Student: The target is an acylphosphatase from Hyphomicrobiales: MSTPRPVSVRLVFRGRDLGAGFAAFAAERLARYALDGRVVATGPSEVAVEAAGHPALVDMLEVGCSIGPLDAVVLDVERRDGPA

The starting antibody Fv, with a heavy chain (HC) and a light chain (LC), is: VH: EVQLVESGGGLVQPGGSLRLSCAASGFDLYNAWIHWVRQAPGKGLEWVASIRSVLGAISYADSVKGRFTISADTSKNTAYLQMNSLRAEDTAVYYCARSVLMYFDYWGQGTLVTVSS VL: DIQMTQSPSSLSASVGDRVTITCRASQSIDNNVAWYQQKPGKAPKLLIYSADLLESGVPSRFSGSRSGTDFTLTISSLQPEDFATYYCQQNYESPITFGQGTKVEIK

Predicted structure:
Amino acid sequence: MSTPRPVSVRLVFRGRDLGAGFAAFAAERLARYALDGRVVATGPSEVAVEAAGHPALVDMLEVGCSIGPLDAVVLDVERRDGPA
Amino acid sequence: EVQLVESGGGLVQPGGSLRLSCAASGFDLYNAWIHWVRQAPGKGLEWVASIRSVLGAISYADSVKGRFTISADTSKNTAYLQMNSLRAEDTAVYYCARSVLMYFDYWGQGTLVTVSS
Amino acid sequence: DIQMTQSPSSLSASVGDRVTITCRASQSIDNNVAWYQQKPGKAPKLLIYSADLLESGVPSRFSGSRSGTDFTLTISSLQPEDFATYYCQQNYESPITFGQGTKVEIK
């Protein structure tokens, strides 16, 4: 198995009913995928996540959090790539 | 709450060995980057070693390669630094630290290692 | 290895002063800088990460900025509890390296 160069991202999820529940969902996904990262801002309409690791797993984090848990509505995601 | 507690420091003669422990609580050590960072008396900070058990990732500063071994027992949520062939210049307070994105967000209180005849 | 050159080595300032500490990286490292505060006998405390992001629980009088390879920690209005040594740190590549420190004395 190859080990592609890690990537880093800042993801900002915007929507409704995000808050601590969404932040916990994001943190669980970071741990599940063995991504180095943290939830860096938490609000009811906005949650920001920073992550680094395998590019495919970073992509899975973005997609998974864009779907989110059942009680949250994600309307938009902003992605900013960081240094490799 | 996140805590890191170092132990095992003490006085040791040059050429001797010492094992430091870092007991972690409030987070799963298996998934985290854990580091040893040392500070010689009156001096600045020097990174020593890092481990992330989930990835099998380990790295060392050149000054300690071949003499120090970082390891973890994830069942005890504890990291270790085995220090062999100790030299006077290894005298320092040794901090255990966690990082997120290689920023050290939590540190232990430190344990003093003195290498002296 | 990336060298982080910190200036000044020490400074004295009065309560209420604006204090600026600079750290220069020996190569381009993007925003990959953190700042730490260390008081005597204590472990370092993370203040700023990613060059300009404030760690949770850190007073807003602390801020960070970047211009090229020059990084700045600013304390907008120095308080008595800010008497400490400050370190910059790069996390762009291994080995992780720190600046040599800046001792801030209240006068």
């Amino acid at each position: 198995m190859s080990t592609p160069r890690p990537v880093s991202v800042r993801l900002v999820f915007r929507g409704r009913d995000l808050g601590a529940g969404f932040a916990a969902f994001a943190a669980e996904r970071l741990a599940r995928y063995a991504l180095d990262g943290r939830v860096v801002a938490t609000g009811p309409s906005e949650v920001a996540v920073e992550a680094a690791g395998h590019p495919a797993l970073v992509d899975m984090l973005e997609v998974g959090c864009s779907i989110g848990p059942l009680d949250a509505v994600v309307l938009d995601v902003e992605r900013r790539d960081g240094p490799a | 709450e996140v805590q890191l507690v170092e132990s095992g420091g003490g006085l040791v003669q040059p050429g001797g060995s010492l094992r430091l422990s870092c007991a972690a609580s409030g987070f799963d050590l298996y998934n985290a980057w854990i580091h040893w960072v040392r500070q010689a008396p009156g001096k600045g900070l020097e990174w020593v070693a890092s481990i992330r058990s989930v990835l099998g990732a380990i790295s060392y500063a050149d000054s300690v390669k071949g003499r120090f071994t970082i390891s973890a027992d994830t069942s005890k949520n504890t990291a270790y630094l085995q220090m062999n062939s100790l030299r006077a210049e290894d005298t320092a307070v040794y901090y255990c630290a966690r990082s997120v994105l290689m920023y050290f967000d939590y540190w232990g209180q430190g344990t003093l290692v003195t290498v002296s005849s | 290895d990336i060298q982080m050159t910190q200036s000044p080595s020490s400074l004295s300032a009065s309560v209420g002063d604006r204090v600026t500490i600079t750290c220069r990286a020996s190569q381009s490292i993007d925003n990959n800088v953190a700042w730490y505060q260390q008081k005597p006998g204590k472990a370092p405390k993370l203040l700023i990460y990613s060059a300009d992001l404030l760690e949770s629980g850190v007073p807003s009088r602390f801020s960070g900025s970047r211009s090229g390879t020059d990084f700045t920690l600013t304390i907008s209005s120095l308080q008595p509890e800010d008497f400490a040594t400050y370190y910059c740190q790069q996390n762009y590549e291994s080995p992780i390296t720190f600046g040599q420190g800046t001792k801030v004395e209240i006068k």

Where do they meet?

Tutor: Mainly along the target's strands, around Asp36, Gly37, Arg38 and Glu50, with Ala34 and Pro83 nearby. Numbering is sequential along each chain, not by an antibody scheme. All structures and effects here come from comparing computed models, not from measurement. Each step modifies the template, the best design so far.

Student: What do HC Leu101Ile, HC Tyr103Arg, LC Ser50Phe and LC Ile96Pro do together?

Tutor: HC Leu101, in CDR-H3, hydrogen-bonds through its backbone to target Asp36 and lies against Asp36, Gly37, Glu50 and Ala51. LC Ser50 grazes target Glu50, and the other two make no steady contact. The step is predicted to improve binding and becomes the template. HC Ile101 keeps the hydrogen bond and reaches target Ala52, HC Arg103 forms a salt bridge with target Glu50 despite nearby Arg38, and LC Phe50 meets target Pro83. Charge pairing and added nonpolar contact plausibly help, but no substitution can be credited alone.

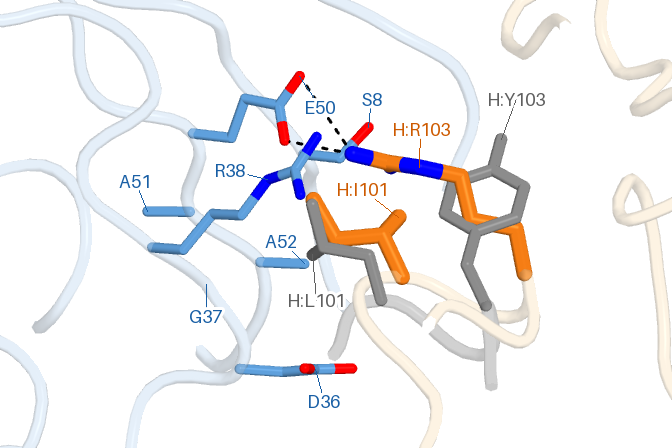
HC Leu101Ile and Tyr103Arg near target Asp36, Arg38 and Glu50, with old side chains gray, new ones orange and target residues blue. These views use one predicted model apiece and draw its polar contacts as dashes; some don't hold up in repeat predictions, and the text doesn't count them.

Student: And HC Val100Lys with LC Phe50Ala?

Tutor: HC Val100 rests on target Gly37 and Arg38, and LC Phe50 on Pro83. Predicted affinity falls sharply, so the template stays. No reliable pose emerges. Lysine beside an arginine may be repelled, and alanine gives up the ring's contact; either could be responsible.

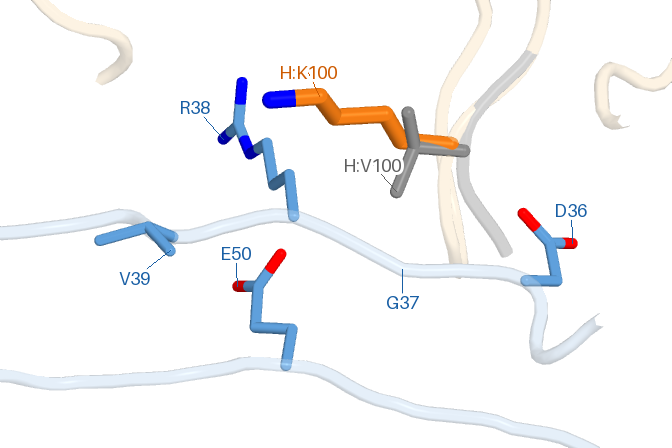
HC Val100Lys, overlaid on the template's pose, near target Gly37 and Arg38.

Student: What about HC Ile101Phe with LC Val33Leu, Phe50Ser and Pro96Val?

Tutor: HC Ile101 covers target Glu50, Ala51 and Ala52, and LC Phe50 touches Pro83, while LC Val33 and Pro96 have no steady partner. The set is predicted to be deleterious and is dropped. Its placement is uncertain, so I can only suspect crowding at HC 101 or the missing ring at LC 50.

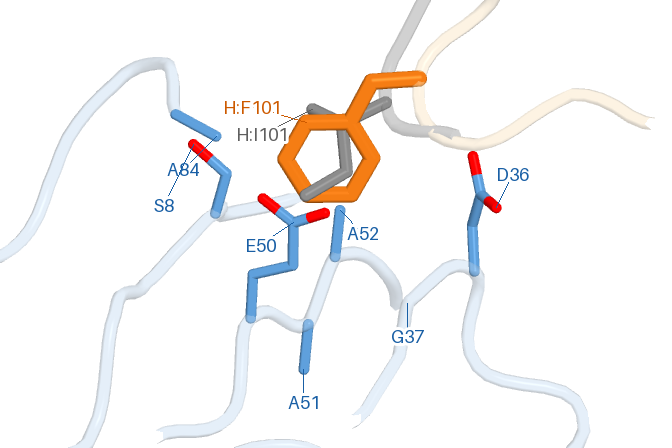
HC Ile101Phe near target Asp36, Glu50, Ala51 and Ala52.

Student: How does HC Ile101Trp with LC Tyr92Trp fare?

Tutor: HC Ile101 occupies that same patch, and LC Tyr92, in CDR-L3, just brushes target Ala84. The pair is predicted to impair binding and is not kept. The model cannot settle on a pose. Tryptophan may be too bulky so close to the target's strands, though the LC substitution could contribute.

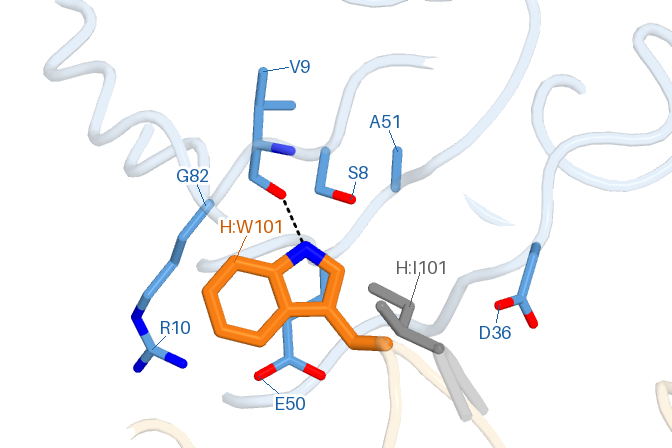
HC Ile101Trp near target Asp36, Glu50 and Ala51.

Student: What happens with LC Tyr49Arg alone?

Tutor: This framework tyrosine hydrogen-bonds to target Arg38 and Glu50. Predicted affinity rises, and the arginine is carried forward. It forms a salt bridge with target Glu50 and lies along Val40, while LC Phe50 now touches Glu50 too. Pairing with the acid apparently outweighs sitting near target Arg10 and Arg38.

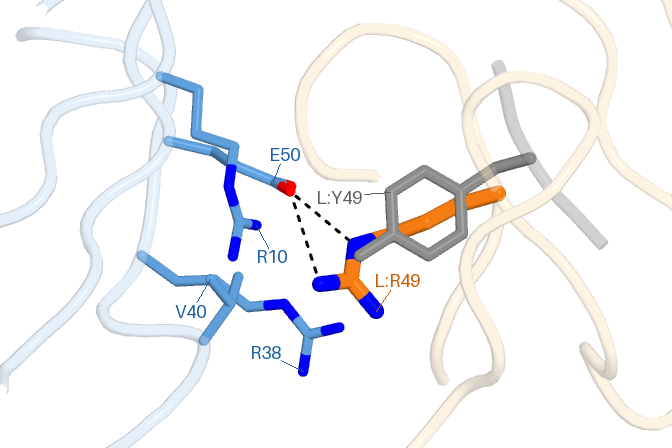
LC Tyr49Arg among target Arg10, Arg38, Val40 and Glu50.

Student: And HC Ile101Tyr with LC Phe50Glu?

Tutor: Both original residues contact target Glu50, and HC Ile101 also meets Asp36, Ala51 and Ala52. This is predicted to be strongly deleterious, leaving the template unchanged. No dependable pose results. The tyrosine may not fit, and the glutamate would bring negative charge toward target Glu50.

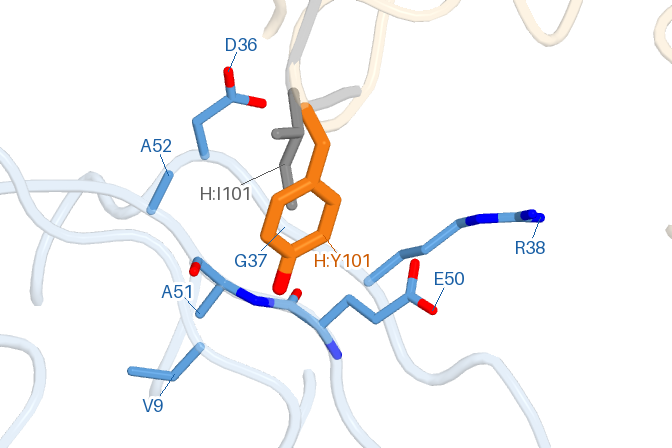
HC Ile101Tyr, overlaid on the template's pose, near target Asp36, Glu50 and Ala52.

Student: What does LC Asn32Ser do?

Tutor: LC Asn32, in CDR-L1, leans against target Pro83. The substitution is predicted to be neutral, and the template keeps asparagine. Serine only skims the proline, suggesting that the asparagine's contact contributes little.

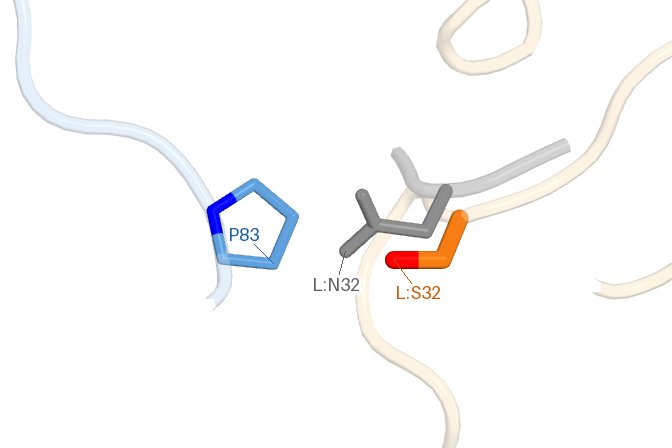
LC Asn32Ser beside target Pro83.

Student: And HC Asp105Gly?

Tutor: In this template, HC Asp105 makes only faint contact with target Arg38. Predicted affinity falls steeply, so aspartate stays. Glycine has no steady contact, and HC Arg52 gains one with target Asp36. These shifts don't explain so large a loss. The acid may offset the clustered positive charges or help shape CDR-H3.

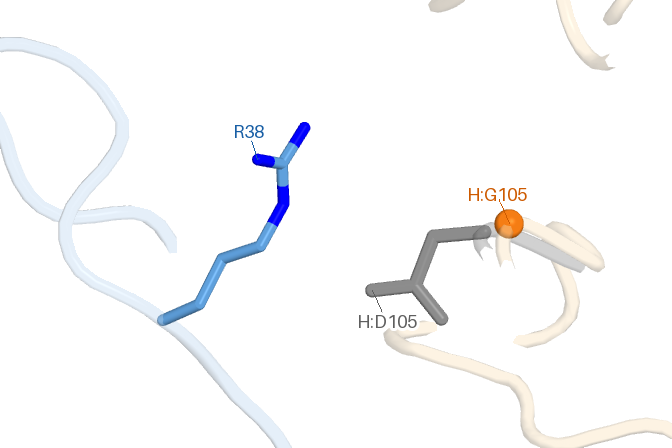
HC Asp105Gly beside target Arg38.

Student: What about HC Ile101Thr?

Tutor: The isoleucine lies across target Asp36, Glu50, Ala51 and Ala52. Threonine is predicted to impair binding severely and is discarded. No convincing pose remains. It is branched like isoleucine but smaller and polar, so the patch probably needs fuller nonpolar coverage.

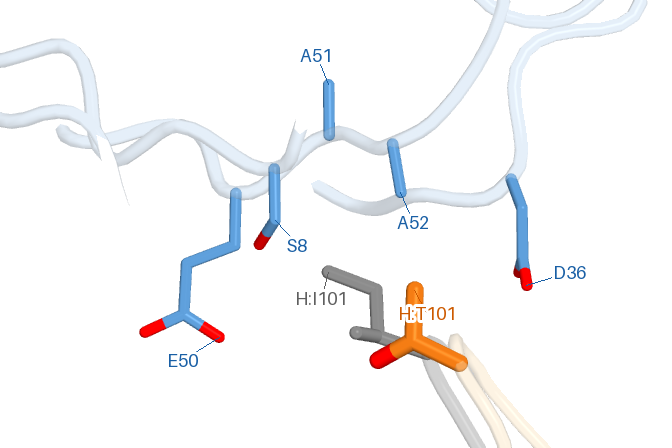
HC Ile101Thr, overlaid on the template's pose, near target Asp36, Ala51 and Ala52.

Student: What comes of HC Leu55Tyr and Ile101Phe with LC Arg49Lys and Tyr92Leu?

Tutor: HC Leu55 grazes target Ala34, HC Ile101 fills its usual patch, LC Arg49 pairs with target Glu50, and LC Tyr92 rests on Pro83. The combination is predicted to be highly deleterious, and the template stands. Without a trustworthy pose the cause is unclear, though a ring at HC 101 is again a suspect.

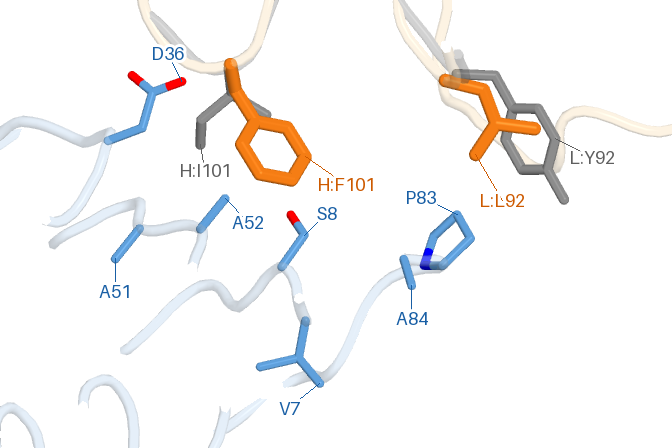
HC Ile101Phe and LC Tyr92Leu, overlaid on the template's pose, near target Asp36, Ala52 and Pro83.

Student: And LC Asn31Asp with LC Phe50Tyr?

Tutor: LC Asn31 has no steady partner, and LC Phe50 lies against target Glu50. The step is predicted to be beneficial, and both enter the template. LC Asp31 forms salt bridges with target Arg10 and Arg80, LC Tyr50 covers Arg10 and Glu50, and LC Arg49 is no longer close to Arg10. Better charge matching is a likely reason, though the two effects can't be separated.

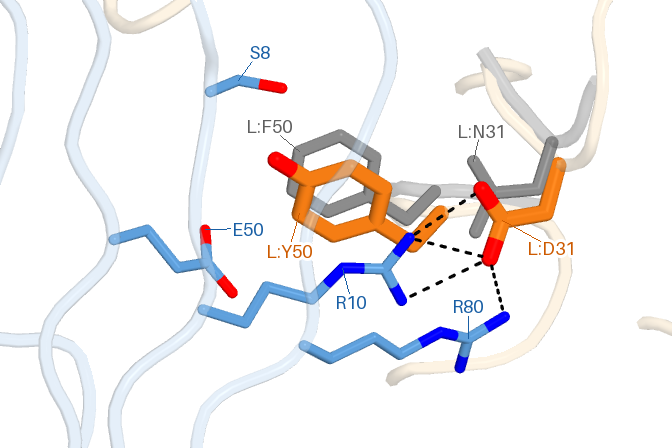
LC Phe50Tyr and Asn31Asp near target Arg10, Glu50 and Arg80.

Student: What if HC Ile101Leu and LC Asp31Asn, Arg49Tyr and Tyr50Ser restore those starting residues?

Tutor: HC Ile101 holds its patch, while the three LC residues engage target Arg10, Arg80, Val40 and Glu50 between them. Predicted affinity falls, so the reversions are rejected. HC Leu101 keeps the backbone hydrogen bond and most contacts, but LC Asn31 and Ser50 lose hold and LC Tyr49 only brushes the target. The loss probably lies mainly with the LC.

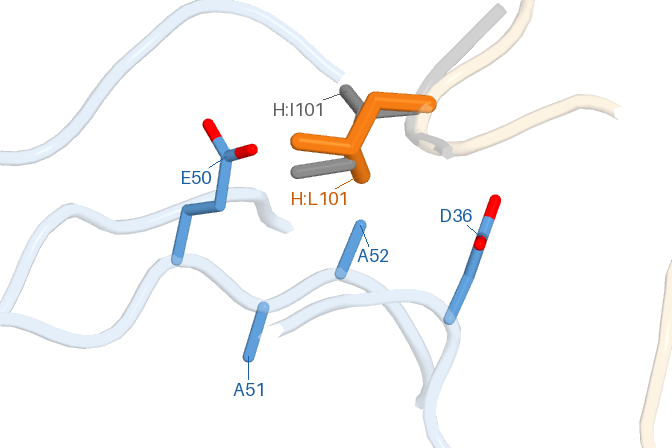
HC Ile101Leu near target Asp36, Glu50, Ala51 and Ala52.

Student: How about HC Arg52Thr and Asp105Asn with LC Asp31Asn and Arg49Tyr?

Tutor: HC Arg52, in CDR-H2, hydrogen-bonds to the backbone of target Ala34 and Leu35, and HC Asp105 grazes Arg38. LC Asp31 and Arg49 make their salt bridges. This is predicted to impair binding greatly, and none is kept. The pose is undetermined. Removing so many charged partners at once is a plausible cause.

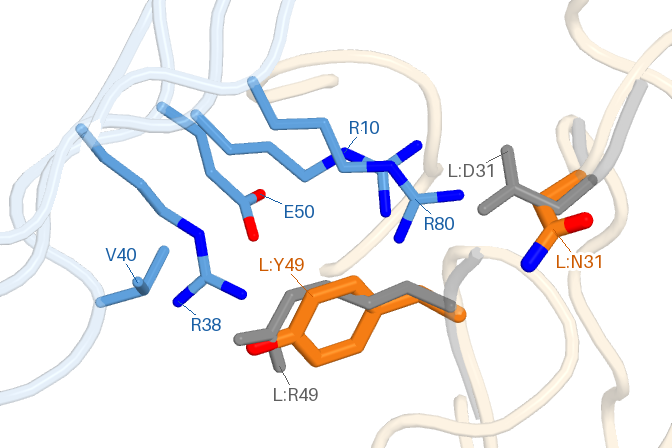
LC Arg49Tyr and Asp31Asn, overlaid on the template's pose, near target Arg10, Glu50 and Arg80.

Student: And HC Met102Gly with LC Asn32Arg?

Tutor: HC Met102 lightly touches target Asp36, as LC Asn32 now does Pro83. Predicted affinity rises, giving a new template. LC Arg32 hydrogen-bonds to target Ser8 and the backbone of Pro83 and lies against that proline, despite nearby Arg10. HC Gly102 still only grazes target Asp36. HC Asp105 regains a salt bridge with target Arg38, while HC Trp33 and LC Tyr92 lose contacts. Arginine's reach may explain the gain, but glycine could also let the loop adjust.

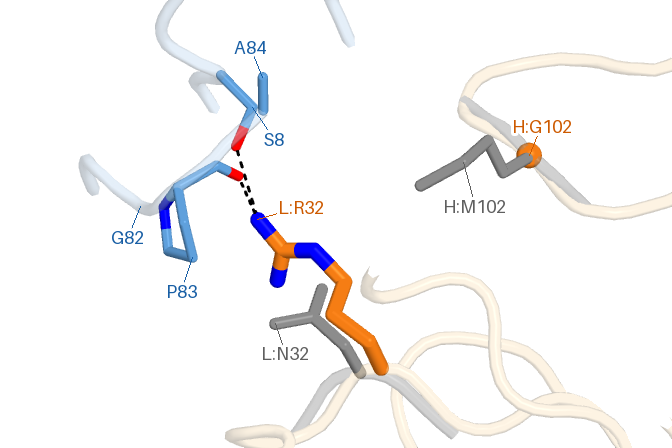
LC Asn32Arg and HC Met102Gly, with target Ser8, Pro83 and Ala84.

Student: What do HC Asn31Arg and LC Glu55Phe do?

Tutor: HC Asn31 skims target Ala31, and LC Glu55 forms a salt bridge with target Arg38. The pair is predicted to be strongly deleterious and is set aside. The model offers no firm placement. Losing an acid beside target Arg38 seems the likelier cause, but it isn't isolated.

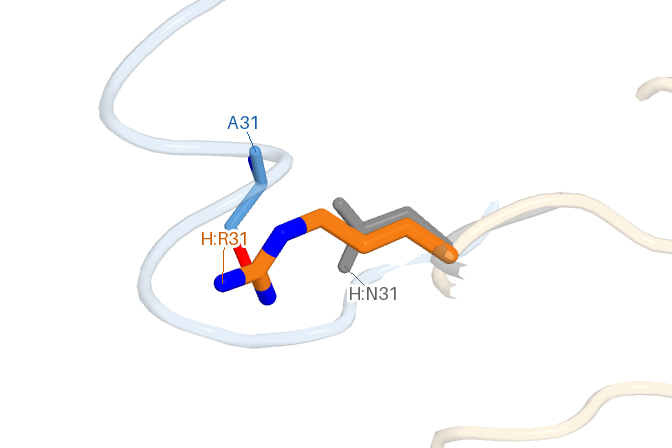
HC Asn31Arg, overlaid on the template's pose, beside target Ala31.

Student: And HC Ala57Asp with LC Val33Leu, Tyr50Phe and Leu53Val?

Tutor: HC Ala57 and LC Val33 make no steady contact. LC Tyr50 covers target Arg10 and Glu50, which LC Leu53 grazes. The set is predicted to improve binding, and all are carried forward. LC Phe50 keeps the ring's contacts, LC Val53 brushes only Arg10, and the other two still have no partner. HC Trp33 returns to target Asp36, HC Ile101 loses a contact with Gly37, and HC Arg98 comes near Arg38. The contacts don't clearly account for the gain.

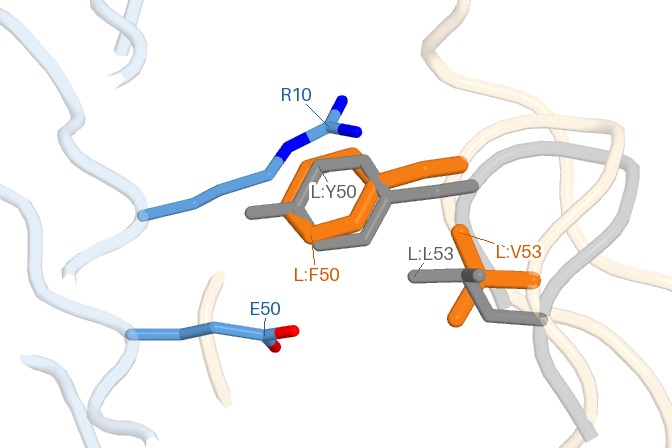
LC Tyr50Phe and Leu53Val near target Arg10 and Glu50.

Student: What about HC Ile101His?

Tutor: The isoleucine still spans target Asp36, Glu50, Ala51 and Ala52. Predicted affinity drops sharply, so it stays. Histidine yields no credible pose, and a flat, polar ring probably suits this patch poorly.

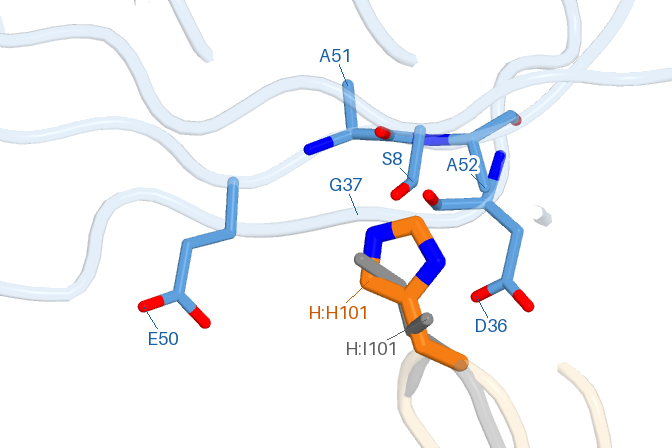
HC Ile101His, overlaid on the template's pose, near target Asp36, Glu50 and Ala52.

Student: Which design comes out best overall?

Tutor: The template from the step that introduces HC Asp57. It has a confidently modelled interface and is predicted to bind far better than the start: VH: EVQLVESGGGLVQPGGSLRLSCAASGFDLYNAWIHWVRQAPGKGLEWVASIRSVLGDISYADSVKGRFTISADTSKNTAYLQMNSLRAEDTAVYYCARSVIGRFDYWGQGTLVTVSS VL: DIQMTQSPSSLSASVGDRVTITCRASQSIDDRLAWYQQKPGKAPKLLIRFADVLESGVPSRFSGSRSGTDFTLTISSLQPEDFATYYCQQNYESPPTFGQGTKVEIK

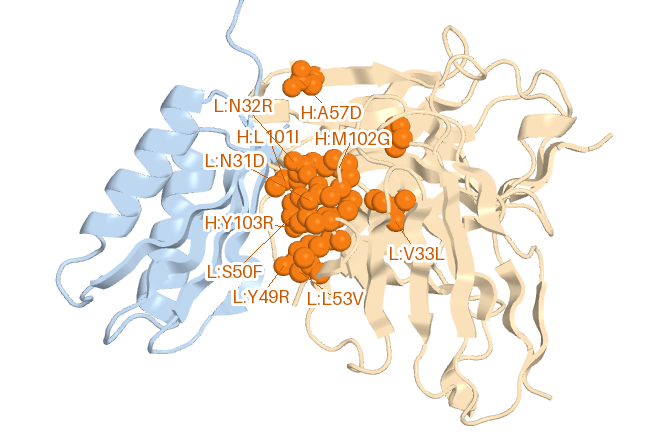
The final complex, with the target pale blue, the binder pale orange and side chains that differ from the start as orange spheres.

Student: So what does this target want from a binder?

Tutor: The predictions favor a medium-sized aliphatic residue at HC 101, isoleucine or probably leucine, over target Glu50 and Ala52, with its backbone bonded to Asp36. Beside it, HC Val100 covers target Gly37 and Arg38, and HC Arg52 holds the backbone of Ala34 and Leu35.

They also favor matched charges: arginines at LC 49 and HC 103 for target Glu50, acids at HC 105 and LC 55 for Arg38, and aspartate at LC 31 for Arg10. An aromatic ring at LC 50 and an arginine at LC 32, reaching target Ser8 and Pro83, complete the interface. Of these, only LC Arg49, HC Asp105 and HC Ile101 are supported by single substitutions.

Avoid threonine or histidine at HC 101 and glycine at HC 105. On evidence from combined substitutions only, also avoid large aromatics at HC 101, lysine at HC 100, small or acidic residues at LC 50, and removing the acid at LC 55.